User: The target is peroxynitrite isomerase from Rothia.

Target sequence: MGVFFMLPAVPFTLQTAVLPRAVSERTGYCCTQDTKMEGMAIEIPTNLTPELVPFAWLLGTWEGTGTMWYEGQENTPFGQIITFEQDGLPFIEYRAESFLLDDEGQKLRPITVETGFWQIDRPLTDADGGFGIVPKDVVPAFADAASVETLRNADDGFSLLATIAHPGGISENYVGMVKGPVIRMQTGNLLRDDISHEYAGSVRLWGLVNGNLMWDWEVADAEGKLHKHASAELRKTSSMTGDSLGTSMFGSLDGEEPTGEPGSESTA

Starting minibinder: MSEEARELLEFALERGFVTEEQFWEAFEAVESDPPNVDYYLLQFELIVKDNIGGNREAYEEFNRLLFAALA

Predicted complex (target, then binder):
Amino acid sequence: MGVFFMLPAVPFTLQTAVLPRAVSERTGYCCTQDTKMEGMAIEIPTNLTPELVPFAWLLGTWEGTGTMWYEGQENTPFGQIITFEQDGLPFIEYRAESFLLDDEGQKLRPITVETGFWQIDRPLTDADGGFGIVPKDVVPAFADAASVETLRNADDGFSLLATIAHPGGISENYVGMVKGPVIRMQTGNLLRDDISHEYAGSVRLWGLVNGNLMWDWEVADAEGKLHKHASAELRKTSSMTGDSLGTSMFGSLDGEEPTGEPGSESTA
Amino acid sequence: MSEEARELLEFALERGFVTEEQFWEAFEAVESDPPNVDYYLLQFELIVKDNIGGNREAYEEFNRLLFAALA
């Protein structure tokens, strides 16, 4: 079951259409000047591996709100915190936690979490350590911008592999492409338990819109037809180096204690 | 811009899925930077689909217009 409902009836080529090269010349998180997507200026953090430069615009913590739909039901607003973190390895650690909001837009209670690993989809090299340990002295095959540029595909983007695990016994690999500050991906491989809810896969779109992260999530029905499941808009609240970029949305600062040291038992 | 791109942008505005400000921002981006039209239309897609929500008819119509604009 390698290809999610994109078999013969659904043209995948639309979402792989050519996009501007956002990280090749001028790098950055957004178009803070009049420069649009011709080359984003990206400040290189101390340990960012070159293979993650195409994803650098994602790195950090994002907070915002969205709406989810179930066919035949009223829409439901939700809040979300997404982290994209890296530690010098050629993959991103992804986590998205969602929660219900009360009528005032405050966190009411959690709904779900999904988590996984996102990376450039490329052939393995001797420097890659599957599930084992990579020897300390191995030199990465893609150690600079020039070598990573060779991974650019014919559609002028970088192929993407994203593993995402869901509660309830569902795991999936998304395949797709990052091009500039936009990602389109679809379920390629899916593993679910015999008693898991029916799930046939998804198509997800992610992108920067006026400096905010927006995403759209469409789910396939039994006939393979895509329907809206959820979408959201989030602002970046921490940079990839951990610097605060604004007030947290879901850790209210009203009447706050300036610094409760993390002295309570946060040992998760 | 292509007629297809204009129809896509106008559809979103006329149906109320974007504000006039969002429409003009997309319109100006597409007009001022032709090599990057596909990028701007994909960003526009995110905005529109967030506002279409669960309206299946509008979702399907937008996708048809989008495919034509990106062809």

All structures and binding outcomes here are computed predictions, not experimental measurements.

How does the binder fare with p.Tyr39Ile and p.Glu45Ala, both in helix 3?

Expert: This design ranks far higher and becomes the baseline. Tyr39 lay against the target's Leu19, Pro181 and Val182; Ile39 keeps the latter two and trades Leu19 for Lys179. Glu45 formed a salt bridge with target Arg184 but sat near the negative Glu218, whereas Ala45 only grazes target Leu205. The binder shifts, and its Arg56 leaves target His227. Relieved repulsion or a better hydrophobic fit could explain the gain, but neither edit is tested alone.

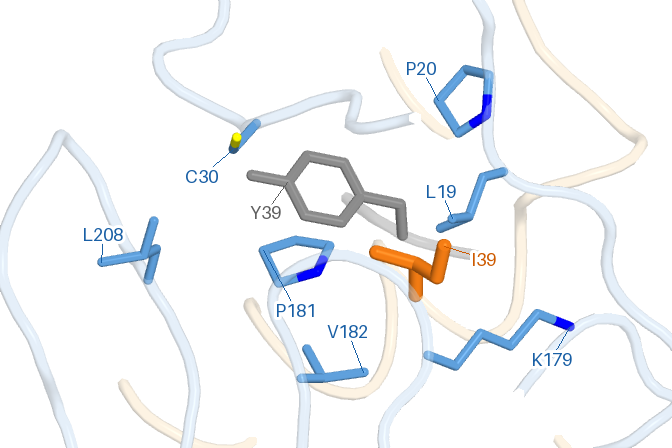
The p.Tyr39Ile site, with the old side chain gray, the new one orange, and target residues including Lys179, Pro181 and Val182 blue. These views use one predicted model apiece and draw its polar contacts as dashes; the text goes by what most predictions agree on, which may be fewer bonds.

User: With both carried forward, what about p.Asp38Ile in helix 3?

Expert: It ranks far lower. Asp38 rests against target Leu14 and pairs with Lys179, while the Ile38 binder cannot be placed reliably. Isoleucine has no charge to offer that lysine, which probably matters.

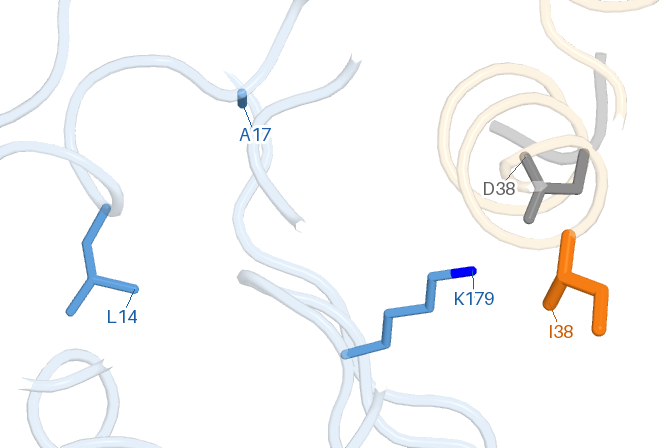
The p.Asp38Ile site with target Leu14, Ala17 and Lys179.

User: What do p.Leu46Phe in helix 3 and p.Tyr59Ile in helix 4 do?

Expert: Together they are predicted to destabilize the complex greatly. Phe46 covers the same target patch as leucine: Leu205, Trp206, Gly207, Val209, Met214 and Trp215. Ile59 still meets target Lys228 but, lacking a hydroxyl, loses the hydrogen bonds to Asp216 and Glu218. The binder moves, separating its Ile47 from target Val209 and its Asp50 from target Met214 and Ser231. The bulkier ring, the lost bonds or both may be responsible.

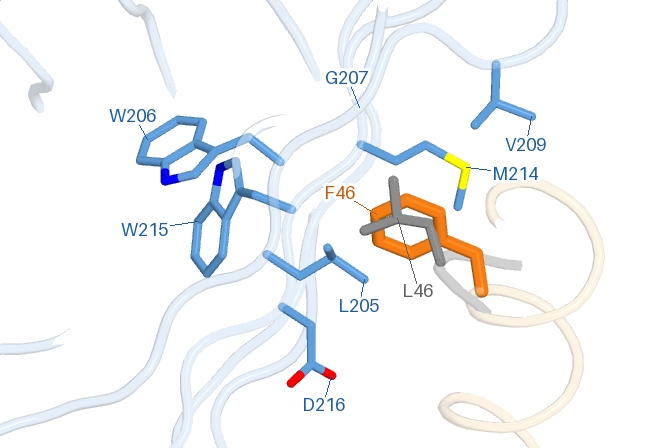
The p.Leu46Phe site with target Leu205, Gly207, Val209 and Met214.

User: And p.Tyr40Ile, in helix 3?

Expert: The design ranks far below the baseline. Tyr40 has no consistent target partner, yet with isoleucine the binder's placement becomes uncertain. Contacts do not explain this; perhaps the aromatic ring supports the binder's own structure.

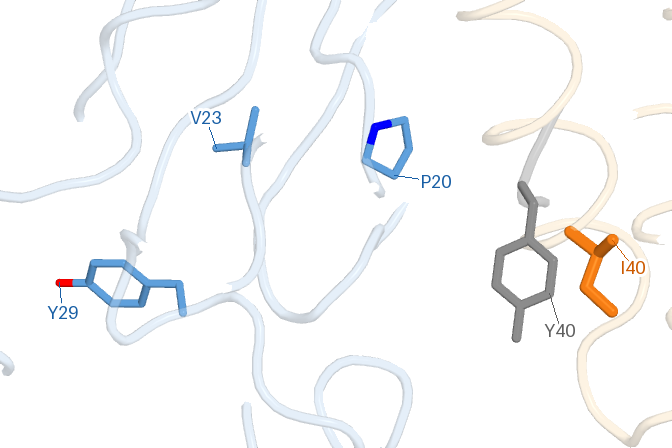
The p.Tyr40Ile site with target Pro20, Val23 and Tyr29.

User: How about p.Ala26Leu in helix 2 with p.Lys49His in helix 3?

Expert: That pair ranks lower. Position 26 makes no lasting target contact with either side chain. His49 keeps the backbone hydrogen bond to target Lys228 and adds a hydrogen bond to Asp216, but lysine's salt bridge to Glu218 disappears as the binder shifts. A shorter, mostly neutral histidine may suit this acidic patch less, though Leu26 could also contribute.

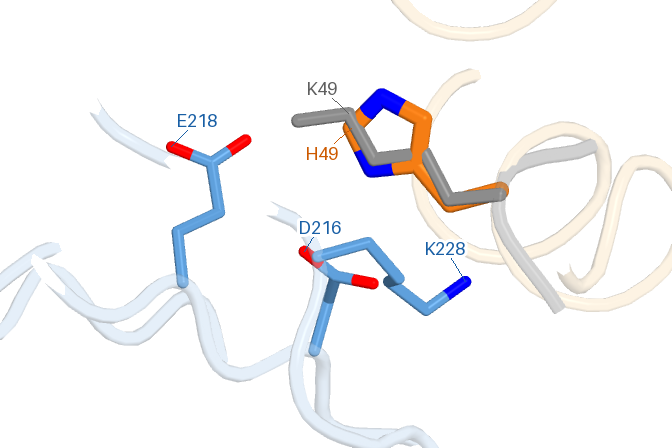
The p.Lys49His site with target Asp216, Glu218 and Lys228.

User: What happens with p.Asp38Ser and p.Tyr40Trp?

Expert: They are predicted to destabilize the complex. Ser38 only brushes target Lys179, where aspartate made a salt bridge, and Trp40, like tyrosine, finds no steady partner. In the altered pose, binder Ile39 also loses target Val182. The missing charge is a plausible cause, but the two edits cannot be separated.

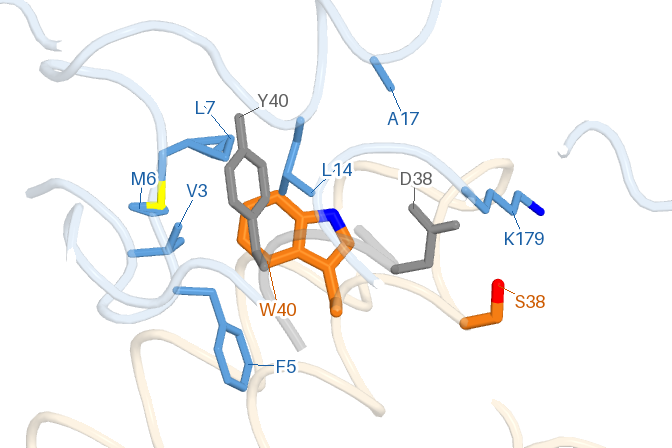
The p.Asp38Ser and p.Tyr40Trp sites with target residues including Leu14, Ala17 and Lys179.

User: What about p.Leu46Pro with p.Gly53Ile, in the loop after helix 3?

Expert: This design ranks far lower. Leu46 sat on the target's hydrophobic strands and Gly53 skimmed its Trp69 and Lys228; after the edits, no dependable arrangement emerges. Proline tends to break helices, and isoleucine restricts a loop more than glycine does, so either could distort the binder.

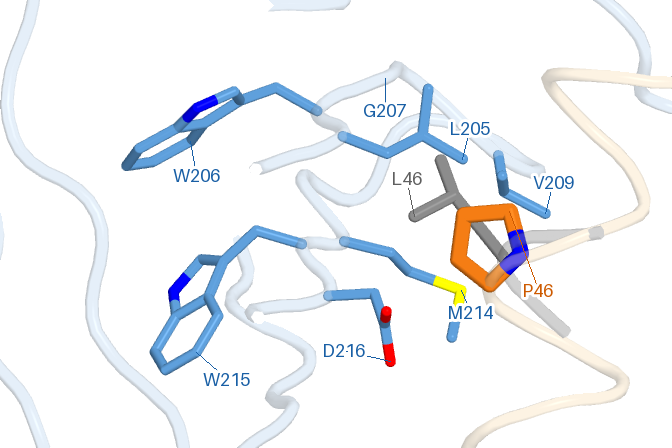
The p.Leu46Pro variant laid onto the baseline pose, with target Leu205, Val209 and Met214.

User: How does p.Asp38Pro do alone?

Expert: It is predicted to destabilize the complex severely. The salt bridge to target Lys179 is gone, the binder repositions, and Pro38 makes only glancing contact with target Thr13 and Leu14. This again suggests that the negative charge matters, although proline also constrains the backbone.

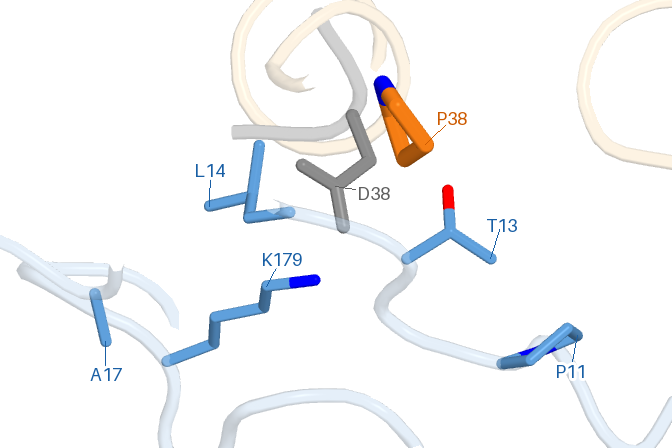
The p.Asp38Pro site with target Thr13, Leu14 and Lys179.

User: And p.Tyr40Gln together with p.Asn63Trp in helix 4?

Expert: The result ranks far lower. In the baseline, Asn63 lightly touches target Glu218 and Tyr40 has no regular partner; the variant's pose is too uncertain to read. Tryptophan might crowd a polar spot, or losing the ring at position 40 might unsettle the binder.

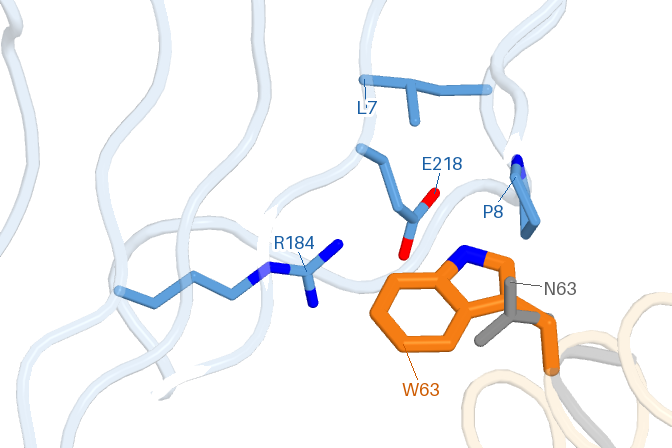
The p.Asn63Trp variant laid onto the baseline pose, with target Arg184 and Glu218.

User: What comes of p.Ile39Leu and p.Ile47Ala, both in helix 3?

Expert: A large destabilization of the complex is predicted. Leu39 retains target Pro181 and Val182 but loses Lys179. Ile47 leaned on target Val209, whereas Ala47 scarcely reaches Met214 in the shifted pose. Both edits thin the packing, which suggests that side-chain shape or size counts even among hydrophobic residues.

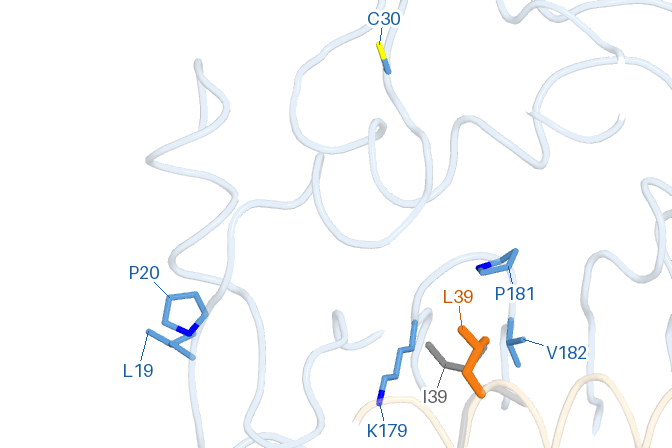
The p.Ile39Leu site with target Lys179, Pro181 and Val182.

User: What about p.Glu25Met and p.Ala26Lys in helix 2?

Expert: They rank lower than the baseline. Glu25 had a faint contact with target Asn210, and Ala26 had no consistent one. The binder shifts, with neither new side chain engaging the target, so the contacts offer little explanation.

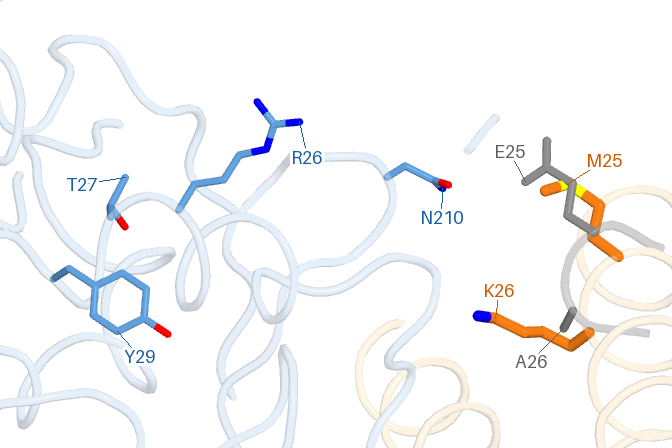
The p.Glu25Met and p.Ala26Lys sites with target Arg26, Thr27, Tyr29 and Asn210.

User: How do p.Asp38Met and p.Leu46Val fare?

Expert: Their design ranks far lower and has no trustworthy pose. Methionine cannot reproduce aspartate's salt bridge with target Lys179. Valine is shorter than leucine and less suited to helices, so it may cover the target patch around Gly207 poorly. Each edit's share is unknown.

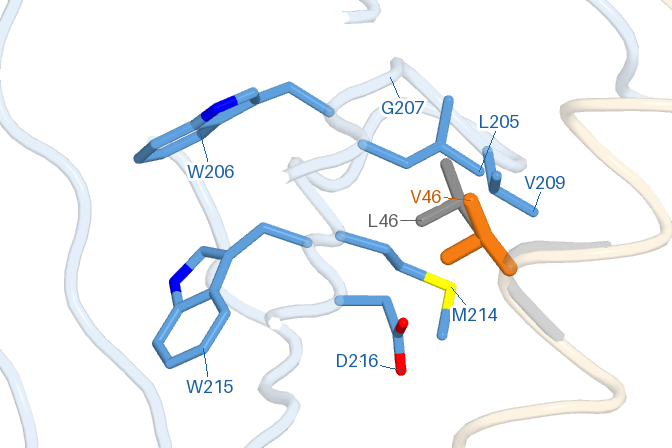
The p.Leu46Val variant laid onto the baseline pose, with target Leu205, Gly207 and Met214.

User: And p.Ile47Met with p.Gly53Tyr?

Expert: These are predicted to destabilize the complex sharply. Ile47 met target Val209, and Gly53 lay just within reach of target Trp69 and Lys228, but the edited binder finds no convincing position. Flexible methionine may pack less snugly, or the loop may not accommodate tyrosine.

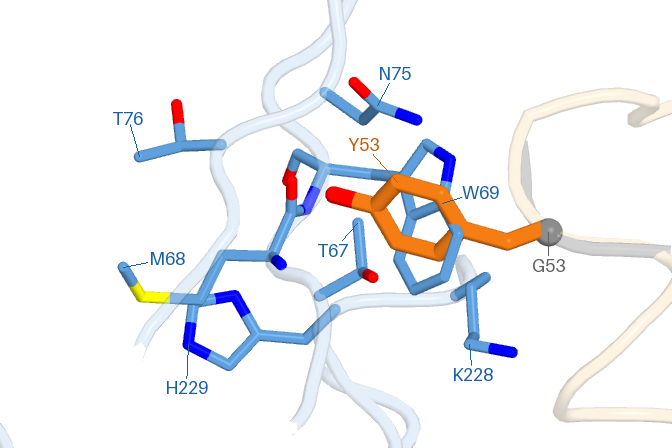
The p.Gly53Tyr variant laid onto the baseline pose, with target Trp69, Lys228 and His229.

User: What does p.Leu70Phe do, near the end of helix 4?

Expert: It ranks far lower. Leu70 nestles against target Val10, while Phe70 holds no stable contact. The binder also moves, taking its Ile39 off target Val182. The larger ring may fit poorly enough to disturb packing elsewhere.

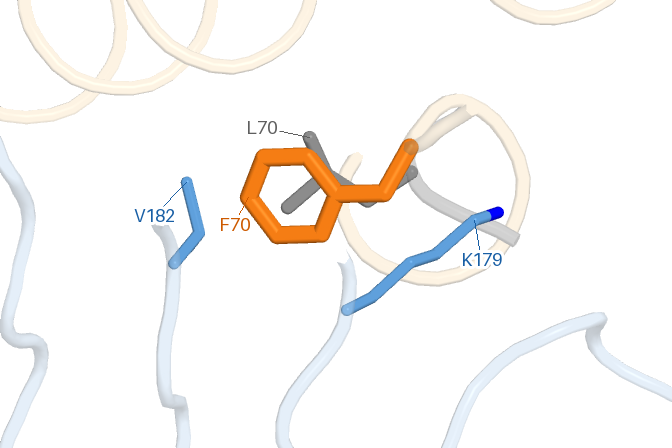
The p.Leu70Phe site, with the old binder laid onto the new pose, and target Lys179 and Val182.

User: How about p.Trp24Glu in helix 2?

Expert: It ranks higher and becomes the baseline. The pose shifts, but neither Trp24 nor Glu24 touches the target consistently, so direct contacts do not account for the gain. Glutamate may simply suit this part of the helix better than a large aromatic does.

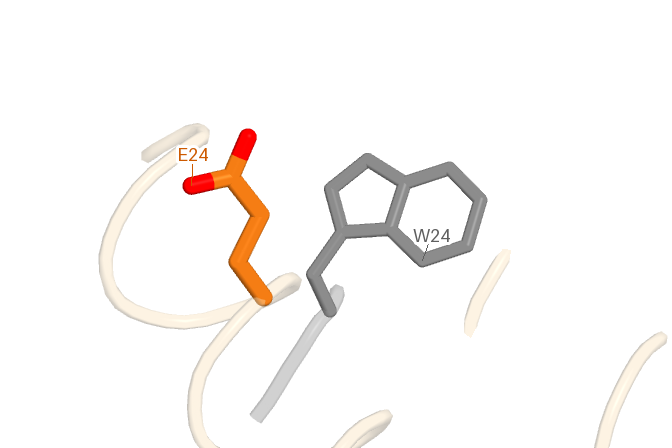
The p.Trp24Glu site, with no target residue near enough to be drawn.

User: Which design ranks highest overall?

Expert: The one carrying p.Trp24Glu, p.Tyr39Ile and p.Glu45Ala. It ranks far above the start, and its interface is predicted with confidence.

Its sequence is: MSEEARELLEFALERGFVTEEQFEEAFEAVESDPPNVDIYLLQFALIVKDNIGGNREAYEEFNRLLFAALA

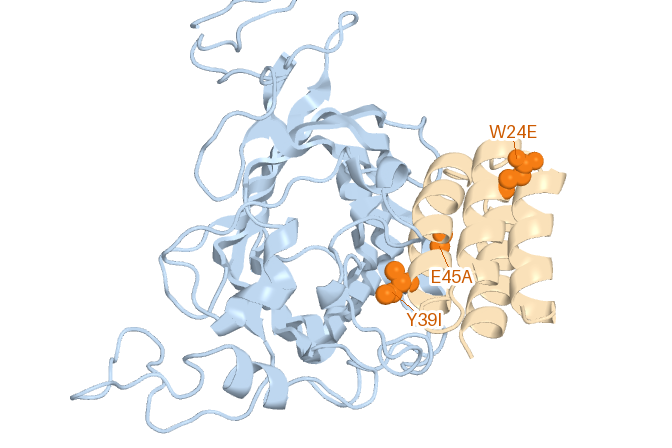
The whole final complex, with the target pale blue, the binder pale orange, and side chains that differ from the start as orange spheres.

User: What does this target want from a binder?

Expert: The predictions favor a helix laying aliphatic side chains across the target's strands. Binder Leu46 covers the patch around Gly207 and Met214, Ile47 meets Val209, Leu42 lies against Val182, Arg184 and Leu205, and Ile39 fits beside Pro181 and Val182.

Around that core, they favor matched polar groups. Binder Asp38 pairs with target Lys179, Lys49 with Glu218, and Glu60 with Lys225. Hydrogen bonds run from binder Tyr59 to target Asp216 and Glu218, from Asn63 to Glu218, from Gln43 to the Leu208 backbone, and from Asp50 to Ser231. Glutamate is preferred to tryptophan at binder position 24, and a small, neutral Ala45 is favored in combination with Ile39.

Within the binder, the predictions argue against removing the charge at 38, or replacing Tyr40 or Leu70 just because they look peripheral. On the less direct evidence of paired edits, they also favor keeping leucine at 46, isoleucine at 47, lysine at 49, glycine at 53 and tyrosine at 59.